# Fitting a nanobody to ribosomal protein uS8

The nanobody covers a mixed surface on small ribosomal subunit protein uS8: strands bearing hydrophobic side chains among lysines, a helix with aromatic and charged residues, and neighbouring loops. Every structure and binding outcome described here comes from computation rather than measurement.

Target sequence: MSLQDPIANFLTSIRNAQKARKKSIFSTYSKIKYEIAKILEKEGYIQNCDLKKKKFFCIKIVLKYFQKQPVIENIKRISKPGLRIYSKKKDIPKIMGGMGIVILSTSKGIMTDKKARKMNLGGEIICSIS

Starting nanobody: QVQLVESGGGSVQAGGSLRLSCAASGKNYIIDLVGWFRQAPGKEREGVAALIIDYGTTYYADSVKGRFTVSLDNAKNTVYLQMNSLKPEDTALYYCAAIARPRSDRHGYNELTYWGQGTQVTVSA

Co-folded model of the target and the binder:
């Protein structure tokens, strides 16, 4: 039995939906998915996210396009259940020279690389977006 | 383990009000979302309302918007569903459900869904 990675599945669903030029996607609710979605919204990578009902409560993500191209060019899962990736506060990577973001799980919560550096925190590197 | 206990159900005439309670218990667990579902005889279970505890974000089904309100009492670890202007169509068995994680799982890697046994709401014309 391979390890389950709901975060990887969530990020892949966003990636696939953007390739298919869909307006929105739904993903089953979890705390970490919702926090990732809120960061994507705040950073301008998605139009918005809401709590919605299908068979179960879900996160609805409204995808963002500029001139018919996805705003998210690249979205990658980094730390995985079978291989967790951590970074010290000094070693937090910059994506595209700071034009992208890294999302980290820190002792103070889920946050961007910029916020983690400002707060002098390291943590687990969840994913990158550019 | 998380246990959920619903209460506050009963019979009421159309136009009346009821307040349902969902009391959660469970040592070393944190509840991130509480949802209310209902199931009328012969129908599929449907989501009615939900609350994301940390953010205060709410959801309401279109059929109950403006009539139902979800709220939290942190001191009692209890979520309420205030149901006003009740209609016969609101008659159903009401369940609460919680998405919860062990306290050691700070960010929700290992969340599970827990269900209550339900409380009956009957609205007569």
């Amino acid at each position: 039995m391979s390890l389950q990675d709901p975060i990887a599945n969530f990020l892949t669903s966003i990636r696939n939906a953007q390739k298919a030029r869909k307006k929105s996607i739904f993903s089953t609710y979890s705390k970490i998915k919702y926090e990732i979605a809120k960061i994507l919204e705040k950073e301008g990578y998605i139009q918005n996210c809401d709590l919605k009902k299908k068979k179960f409560f879900c996160i609805k993500i409204v995808l963002k396009y500029f001139q018919k191209q996805p705003v998210i060019e690249n979205i990658k899962r980094i730390s995985k259940p079978g291989l967790r990736i951590y970074s010290k506060k000094k070693d937090i990577p910059k994506i595209m020279g700071g034009m992208g973001i890294v999302i980290l799980s820190t002792s103070k919560g889920i946050m961007t690389d910029k916020k983690a550096r400002k707060m002098n925190l390291g943590g687990e590197i969840i994913c990158s977006i550019s | 383990q998380v246990q959920l206990v619903e209460s506050g159900g009963g019979s009421v005439q159309a136009g009346g009000s009821l307040r349902l309670s969902c009391a959660a218990s469970g040592k070393n667990y944190i509840i991130d979302l509480v949802g209310w579902f209902r199931q009328a005889p012969g129908k599929e279970r449907e989501g009615v309302a939900a609350l994301i505890i940390d953010y205060g974000t709410t959801y309401y089904a279109d059929s109950v918007k403006g009539r139902f309100t979800v709220s939290l009492d942190n001191a009692k670890n209890t979520v309420y569903l205030q149901m006003n202007s009740l209609k016969p169509e609101d008659t159903a068995l009401y369940y609460c459900a919680a998405i919860a994680r062990p306290r050691s799982d700070r960010h929700g890697y290992n969340e599970l869904t827990y269900w209550g046994q339900g409380t009956q709401v009957t609205v007569s014309a």

Numbering runs sequentially along each chain, without an antibody scheme. Each variant is built on the reference, the best design so far, and compared with it. Residues belong to the nanobody unless identified as the target's.

## 1. R to H at position 106

With R to H at position 106, predicted binding holds steady. In CDR3, arginine only grazes target K31 and S107, and histidine likewise brushes target S105, T106 and S107. Neighbouring H107 loses a backbone hydrogen bond to target I32 at no evident cost. The reference keeps R106.

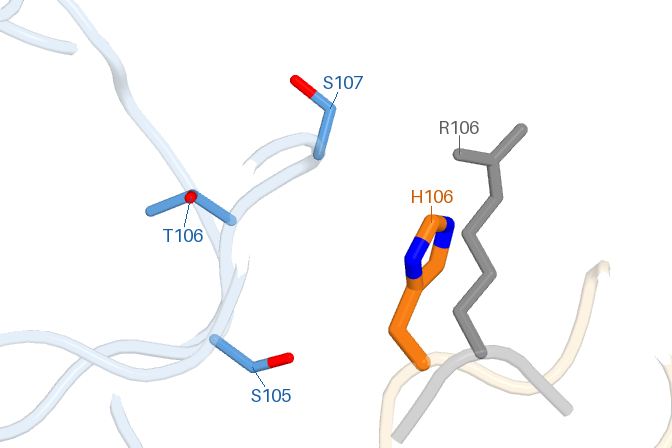
R to H at position 106 beside target S105, T106 and S107, with the old side chain gray, the new one orange and target residues blue. Only one of the repeated predictions is pictured each time, with dashes for its possible hydrogen bonds; only those that persist from model to model count as bonds in the text.

## 2. Y to F at position 59, G to Y at 108, Y to Q at 109

With Y to F at position 59, G to Y at 108 and Y to Q at 109, modelled binding is stronger than for the reference. In CDR3, Y108 lies against target K31, I32 and I110, where glycine had no lasting contact, while Q109 trades packing against target I7 for glancing contacts. In CDR2, F59 retains target L51 and K53 but loses K52 and F57.

The pose also shifts, and no single replacement can take the credit. All three enter the reference.

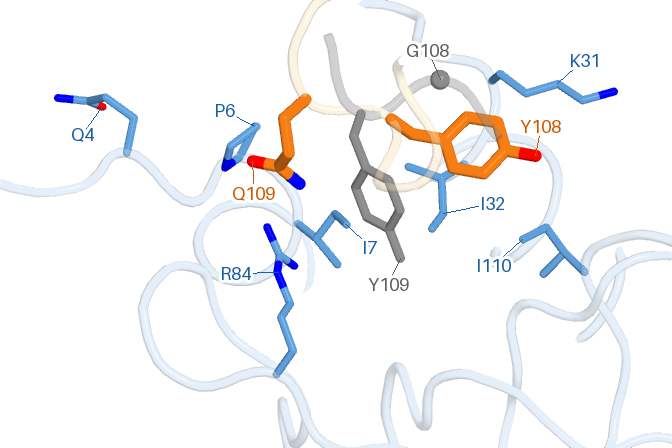
G to Y at position 108 and Y to Q at 109, with target I7, K31, I32, R84 and I110.

## 3. Y to F at position 55

Comparing Y to F at position 55 with the reference, the prediction favors the reference. This CDR2 tyrosine rests against Y34 and E35 of the target helix and hydrogen-bonds to E35. Phenylalanine still touches target E35 but lacks the hydroxyl for that bond, a likely reason for the decline. Y55 stays.

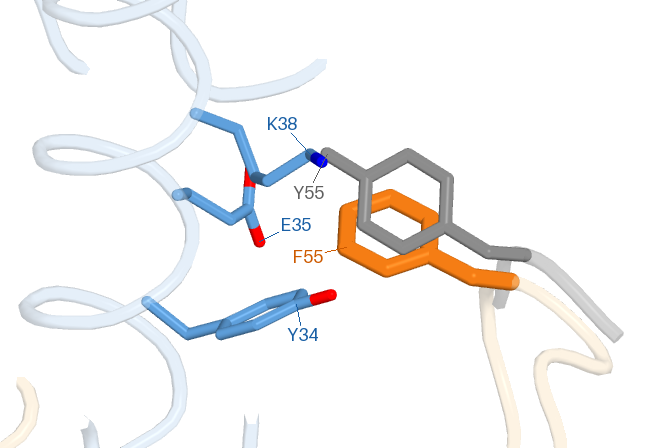
Y to F at position 55, with target Y34, E35 and K38.

## 4. Q to L at position 109

Q to L at position 109 leaves the nanobody's expected binding about the same. Glutamine skims several target residues, including P6, P81 and R84, whereas leucine settles against the two prolines. This added nonpolar contact brings no clear benefit, so Q109 remains.

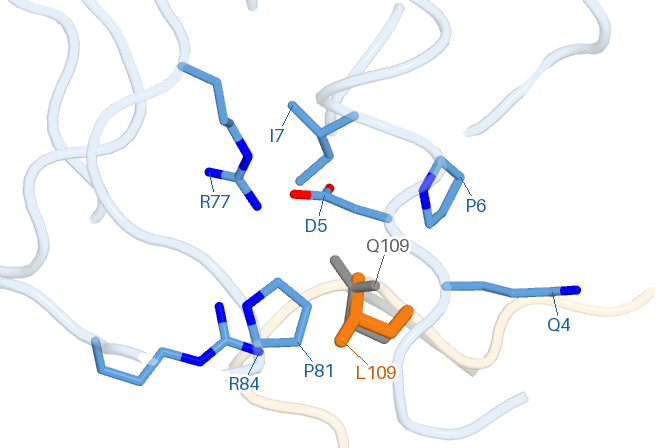
Q to L at position 109, with target P6, I7, P81 and R84.

## 5. Y to H at position 55

On replacing Y with H at position 55, computed binding rises. Histidine keeps the hydrogen bond to target E35, though it loses tyrosine's packing against target Y34 and E35. Together with the phenylalanine variant, this suggests that a polar partner for the glutamate matters more than ring size. The contacts do not show why histidine beats tyrosine. H55 is carried forward.

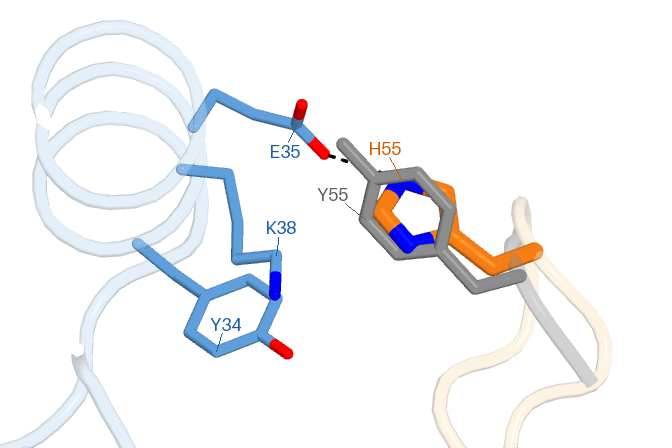
Y to H at position 55, with target Y34, E35 and K38.

## 6. F to W at position 59

With F to W at position 59, predicted binding is stronger than for the reference. Phenylalanine reaches target L51 and K53, and the larger indole also covers K52 and F57 on those strands. The pose shifts, bringing I52 against target Y29 and L51, and H55 against target K38, while A97 and I99 leave target F57. Broader coverage and the new seating may both help. W59 joins the reference.

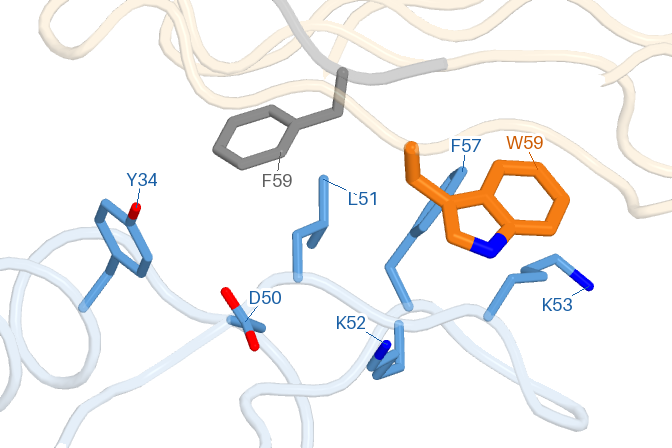
F to W at position 59, with target L51, K52, K53 and F57.

## 7. W to L at position 59

W to L at position 59 hands the reference a large predicted advantage. Leucine holds target L51 and K53 but gives up K52 and F57. As the pose shifts, I52 loses target Y29 and H55 loses its packing against target E35 and K38. Hydrophobicity alone seems insufficient here without a broad ring. W59 stays.

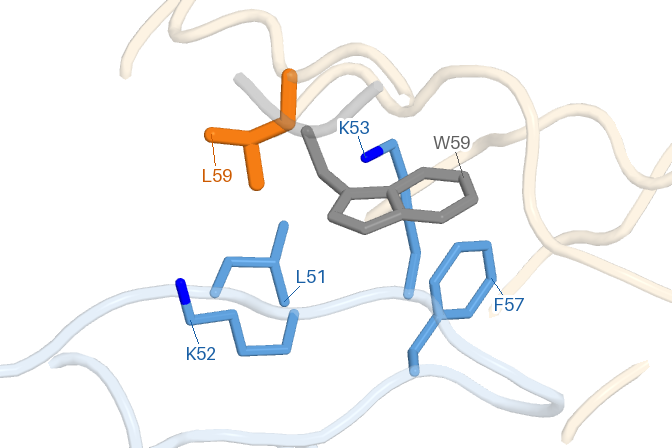
W to L at position 59, with target L51, K52, K53 and F57.

## 8. H to F at position 107

H to F at position 107 makes the nanobody bind far worse in the model. This CDR3 histidine leans on target R84 and hydrogen-bonds to target E124. Phenylalanine contacts both, plus target Y86, but cannot form that bond. Leaving the carboxylate beside a nonpolar ring probably costs more than the extra contact returns. H107 is retained.

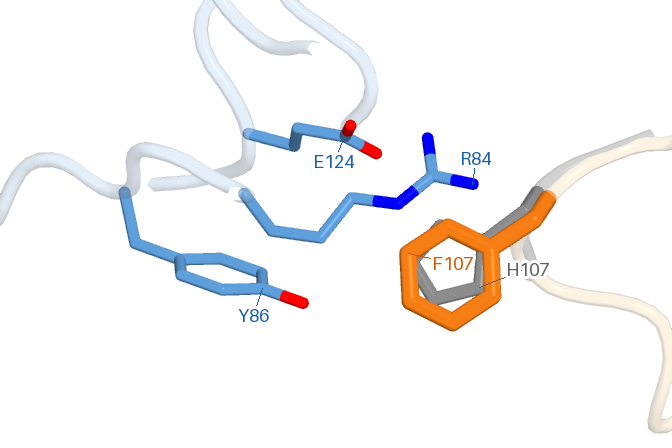
H to F at position 107, with target R84, Y86 and E124.

## 9. D to Y at position 32

After D to Y at position 32, modelled binding drops sharply. Either side chain contacts target K31 from CDR1, but tyrosine removes a negative charge near that lysine and adds bulk. L33 also loses target F57, and I52 loses target Y29. Both charge and disturbed packing may contribute. The reference keeps D32.

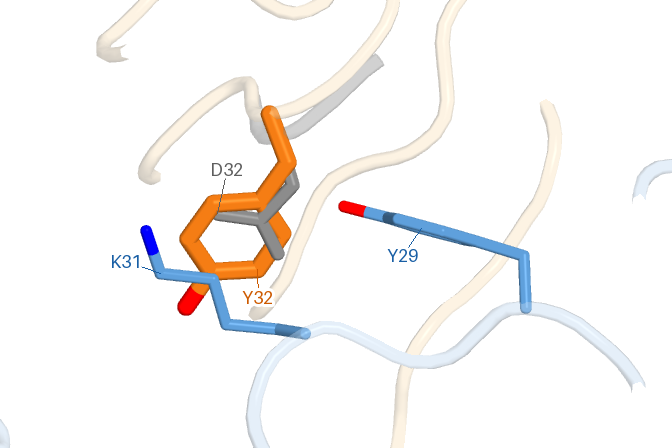
D to Y at position 32, with target Y29 and K31.

## 10. D to S at position 32, A to V at 50, Y to A at 108

With D to S at position 32, A to V at 50 and Y to A at 108, expected binding is far weaker than for the reference. Beforehand, D32 meets target K31, A50 in CDR2 meets target F57, and Y108 covers target K31, I32 and I110. The variant cannot be placed reliably on the target, so its contacts are unknown and no one replacement can be blamed. None is kept.

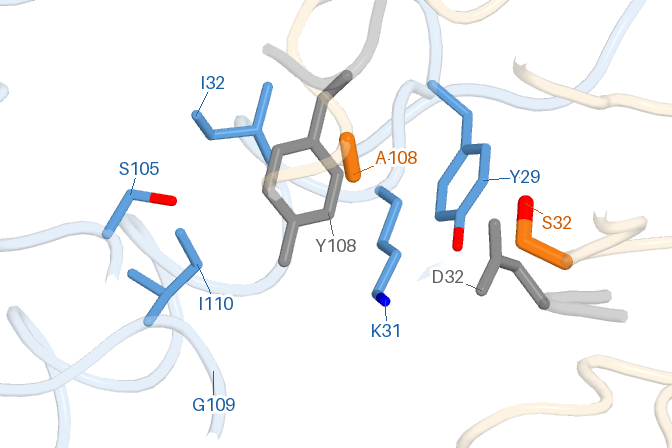
D to S at position 32 and Y to A at 108, with target Y29, K31, I32 and I110.

## 11. R to K at position 101

Set against the reference, R to K at position 101 has the predicted advantage. Arginine in CDR3 holds a positive charge close to target K31. Lysine is also positive but only brushes that residue, which may ease repulsion. D32 meanwhile gains a hydrogen bond and packing with target Y29, so the benefit may be partly indirect. K101 enters the reference.

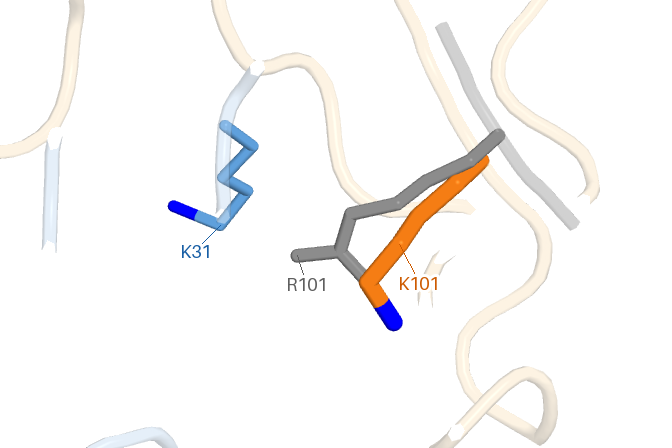
R to K at position 101, with target K31.

## 12. D to Q at position 32

D to Q at position 32 makes computed binding much worse. Glutamine stays against target K31 but loses aspartate's hydrogen bond and packing with target Y29, and the pose shifts. Like tyrosine, it is larger and uncharged, suggesting that this site prefers a short acidic side chain. D32 remains.

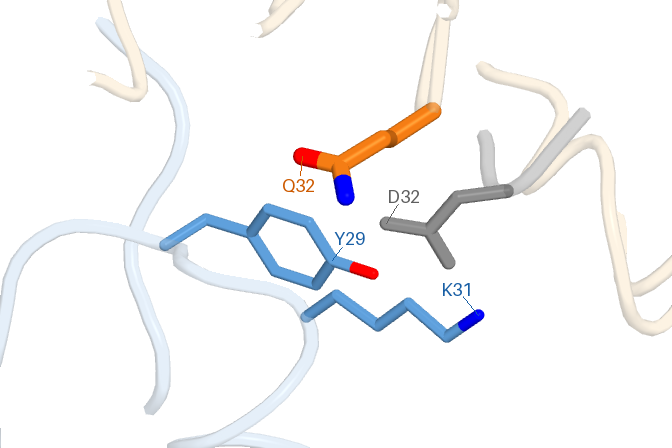
D to Q at position 32, with target Y29 and K31.

## 13. L to W at position 33

Following L to W at position 33, predicted binding falls steeply. This CDR1 leucine nestles among target Y29, L51 and F57. Tryptophan may be too large for the space, although the variant yields no dependable pose to confirm that. L33 stays.

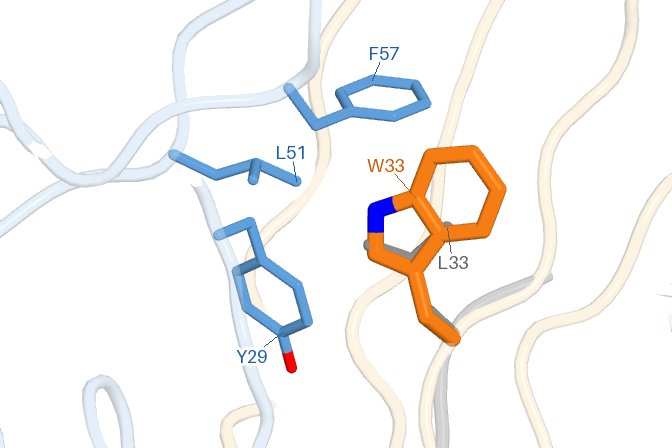
L to W at position 33, laid onto the reference's pose, with target Y29, L51 and F57.

## 14. E to Y at position 111

With E to Y at position 111, modelled binding roughly matches the reference. Tyrosine preserves this CDR3 contact with target K31 but drops the hydrogen bond to its backbone. Elsewhere, D32 gains a salt bridge with target K31 and Y108 a hydrogen bond to target R84, while H107 loses target R84 and E124. These changes may cancel out. E111 is kept.

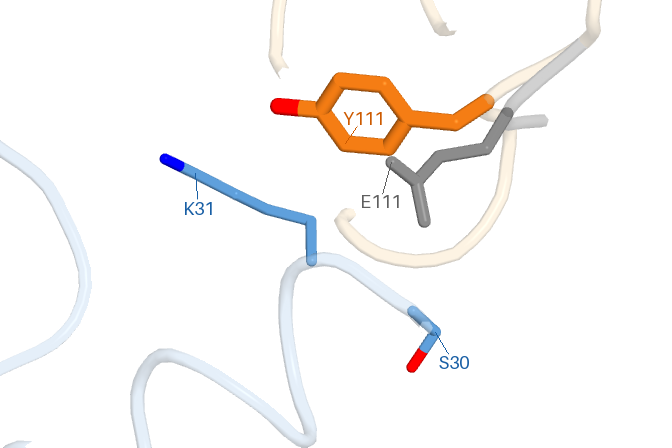
E to Y at position 111, with target S30 and K31.

## 15. H to L at position 107

Between H to L at position 107 and the reference, the prediction strongly favors the reference. Leucine lies against target I126, abandoning histidine's contact with target R84 and hydrogen bond to target E124. Both nonpolar replacements here lose that bond, which supports its importance. H107 remains.

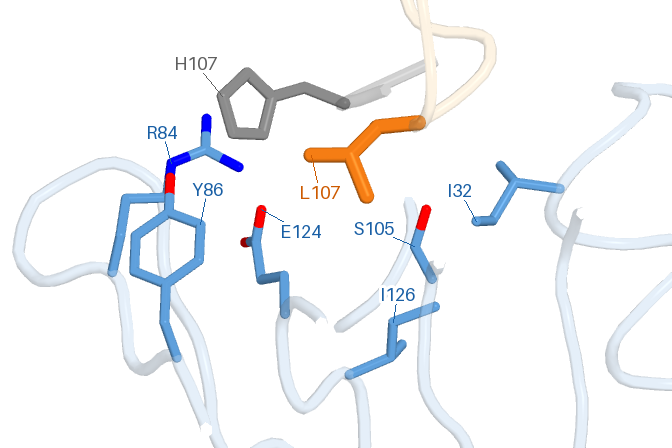
H to L at position 107, with target R84, E124 and I126.

## 16. I to A at position 52

I to A at position 52 is expected to make the nanobody bind far worse. Isoleucine in CDR2 fits against target Y29, Y34 and L51, which alanine's methyl group scarcely reaches. The shorter side chain probably leaves a gap in this hydrophobic cluster. I52 is retained.

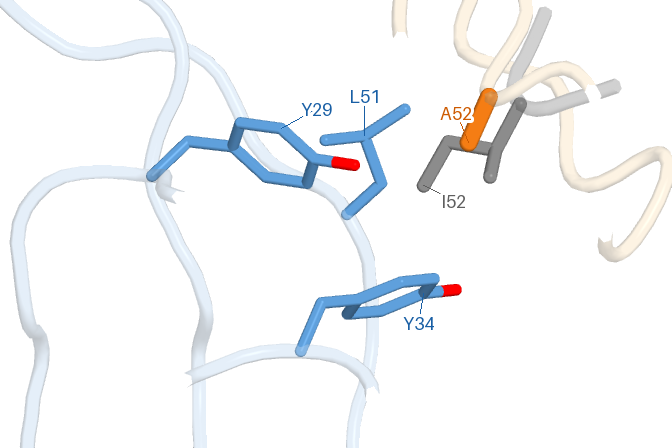
I to A at position 52, with target Y29, Y34 and L51.

## 17. W to Y at position 59

With W to Y at position 59, computed binding drops. Both rings meet target L51, K52, K53 and F57, so the contacts alone do not explain the difference. The larger indole may cover these residues more fully, consistent with its advantage over phenylalanine and leucine. W59 stays.

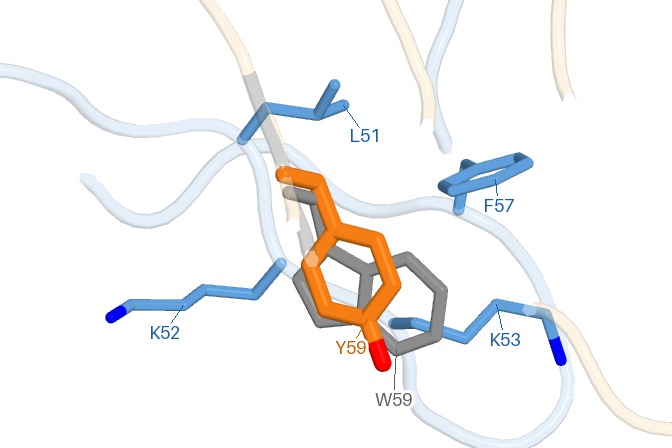
W to Y at position 59, with target L51, K52, K53 and F57.

## What uS8 wants from a binder

The best design is variant 11, which carries H55, W59, K101, Y108 and Q109 and is predicted to bind far better than the starting nanobody.

Final sequence: QVQLVESGGGSVQAGGSLRLSCAASGKNYIIDLVGWFRQAPGKEREGVAALIIDHGTTWYADSVKGRFTVSLDNAKNTVYLQMNSLKPEDTALYYCAAIAKPRSDRHYQNELTYWGQGTQVTVSA

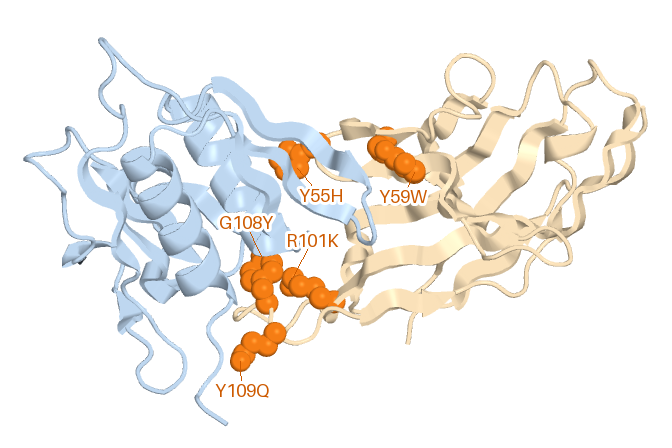
The final complex, with the target pale blue, the nanobody pale orange and side chains that differ from the start as orange spheres.

The predictions favor a closely fitted hydrophobic centre over target Y29, Y34, L51 and F57. It calls for medium aliphatic side chains at nanobody positions 33 and 52, with tryptophan at 59 spanning the target strands.

Around that centre, they favor specific polar partners: aspartate at 32 beside target Y29 and K31, histidine at 55 for target E35, and histidine at 107 for target E124. Lysine is preferred to arginine at 101, near target K31. Y108 adds contact with target K31, I32 and I110, though its own contribution is never isolated. Positions 106, 109 and 111 each tolerate the replacement tested alone there.

The predictions argue against nonpolar side chains at 55 or 107, larger neutral ones at 32, a bulky ring at 33, and smaller side chains at 52 or 59.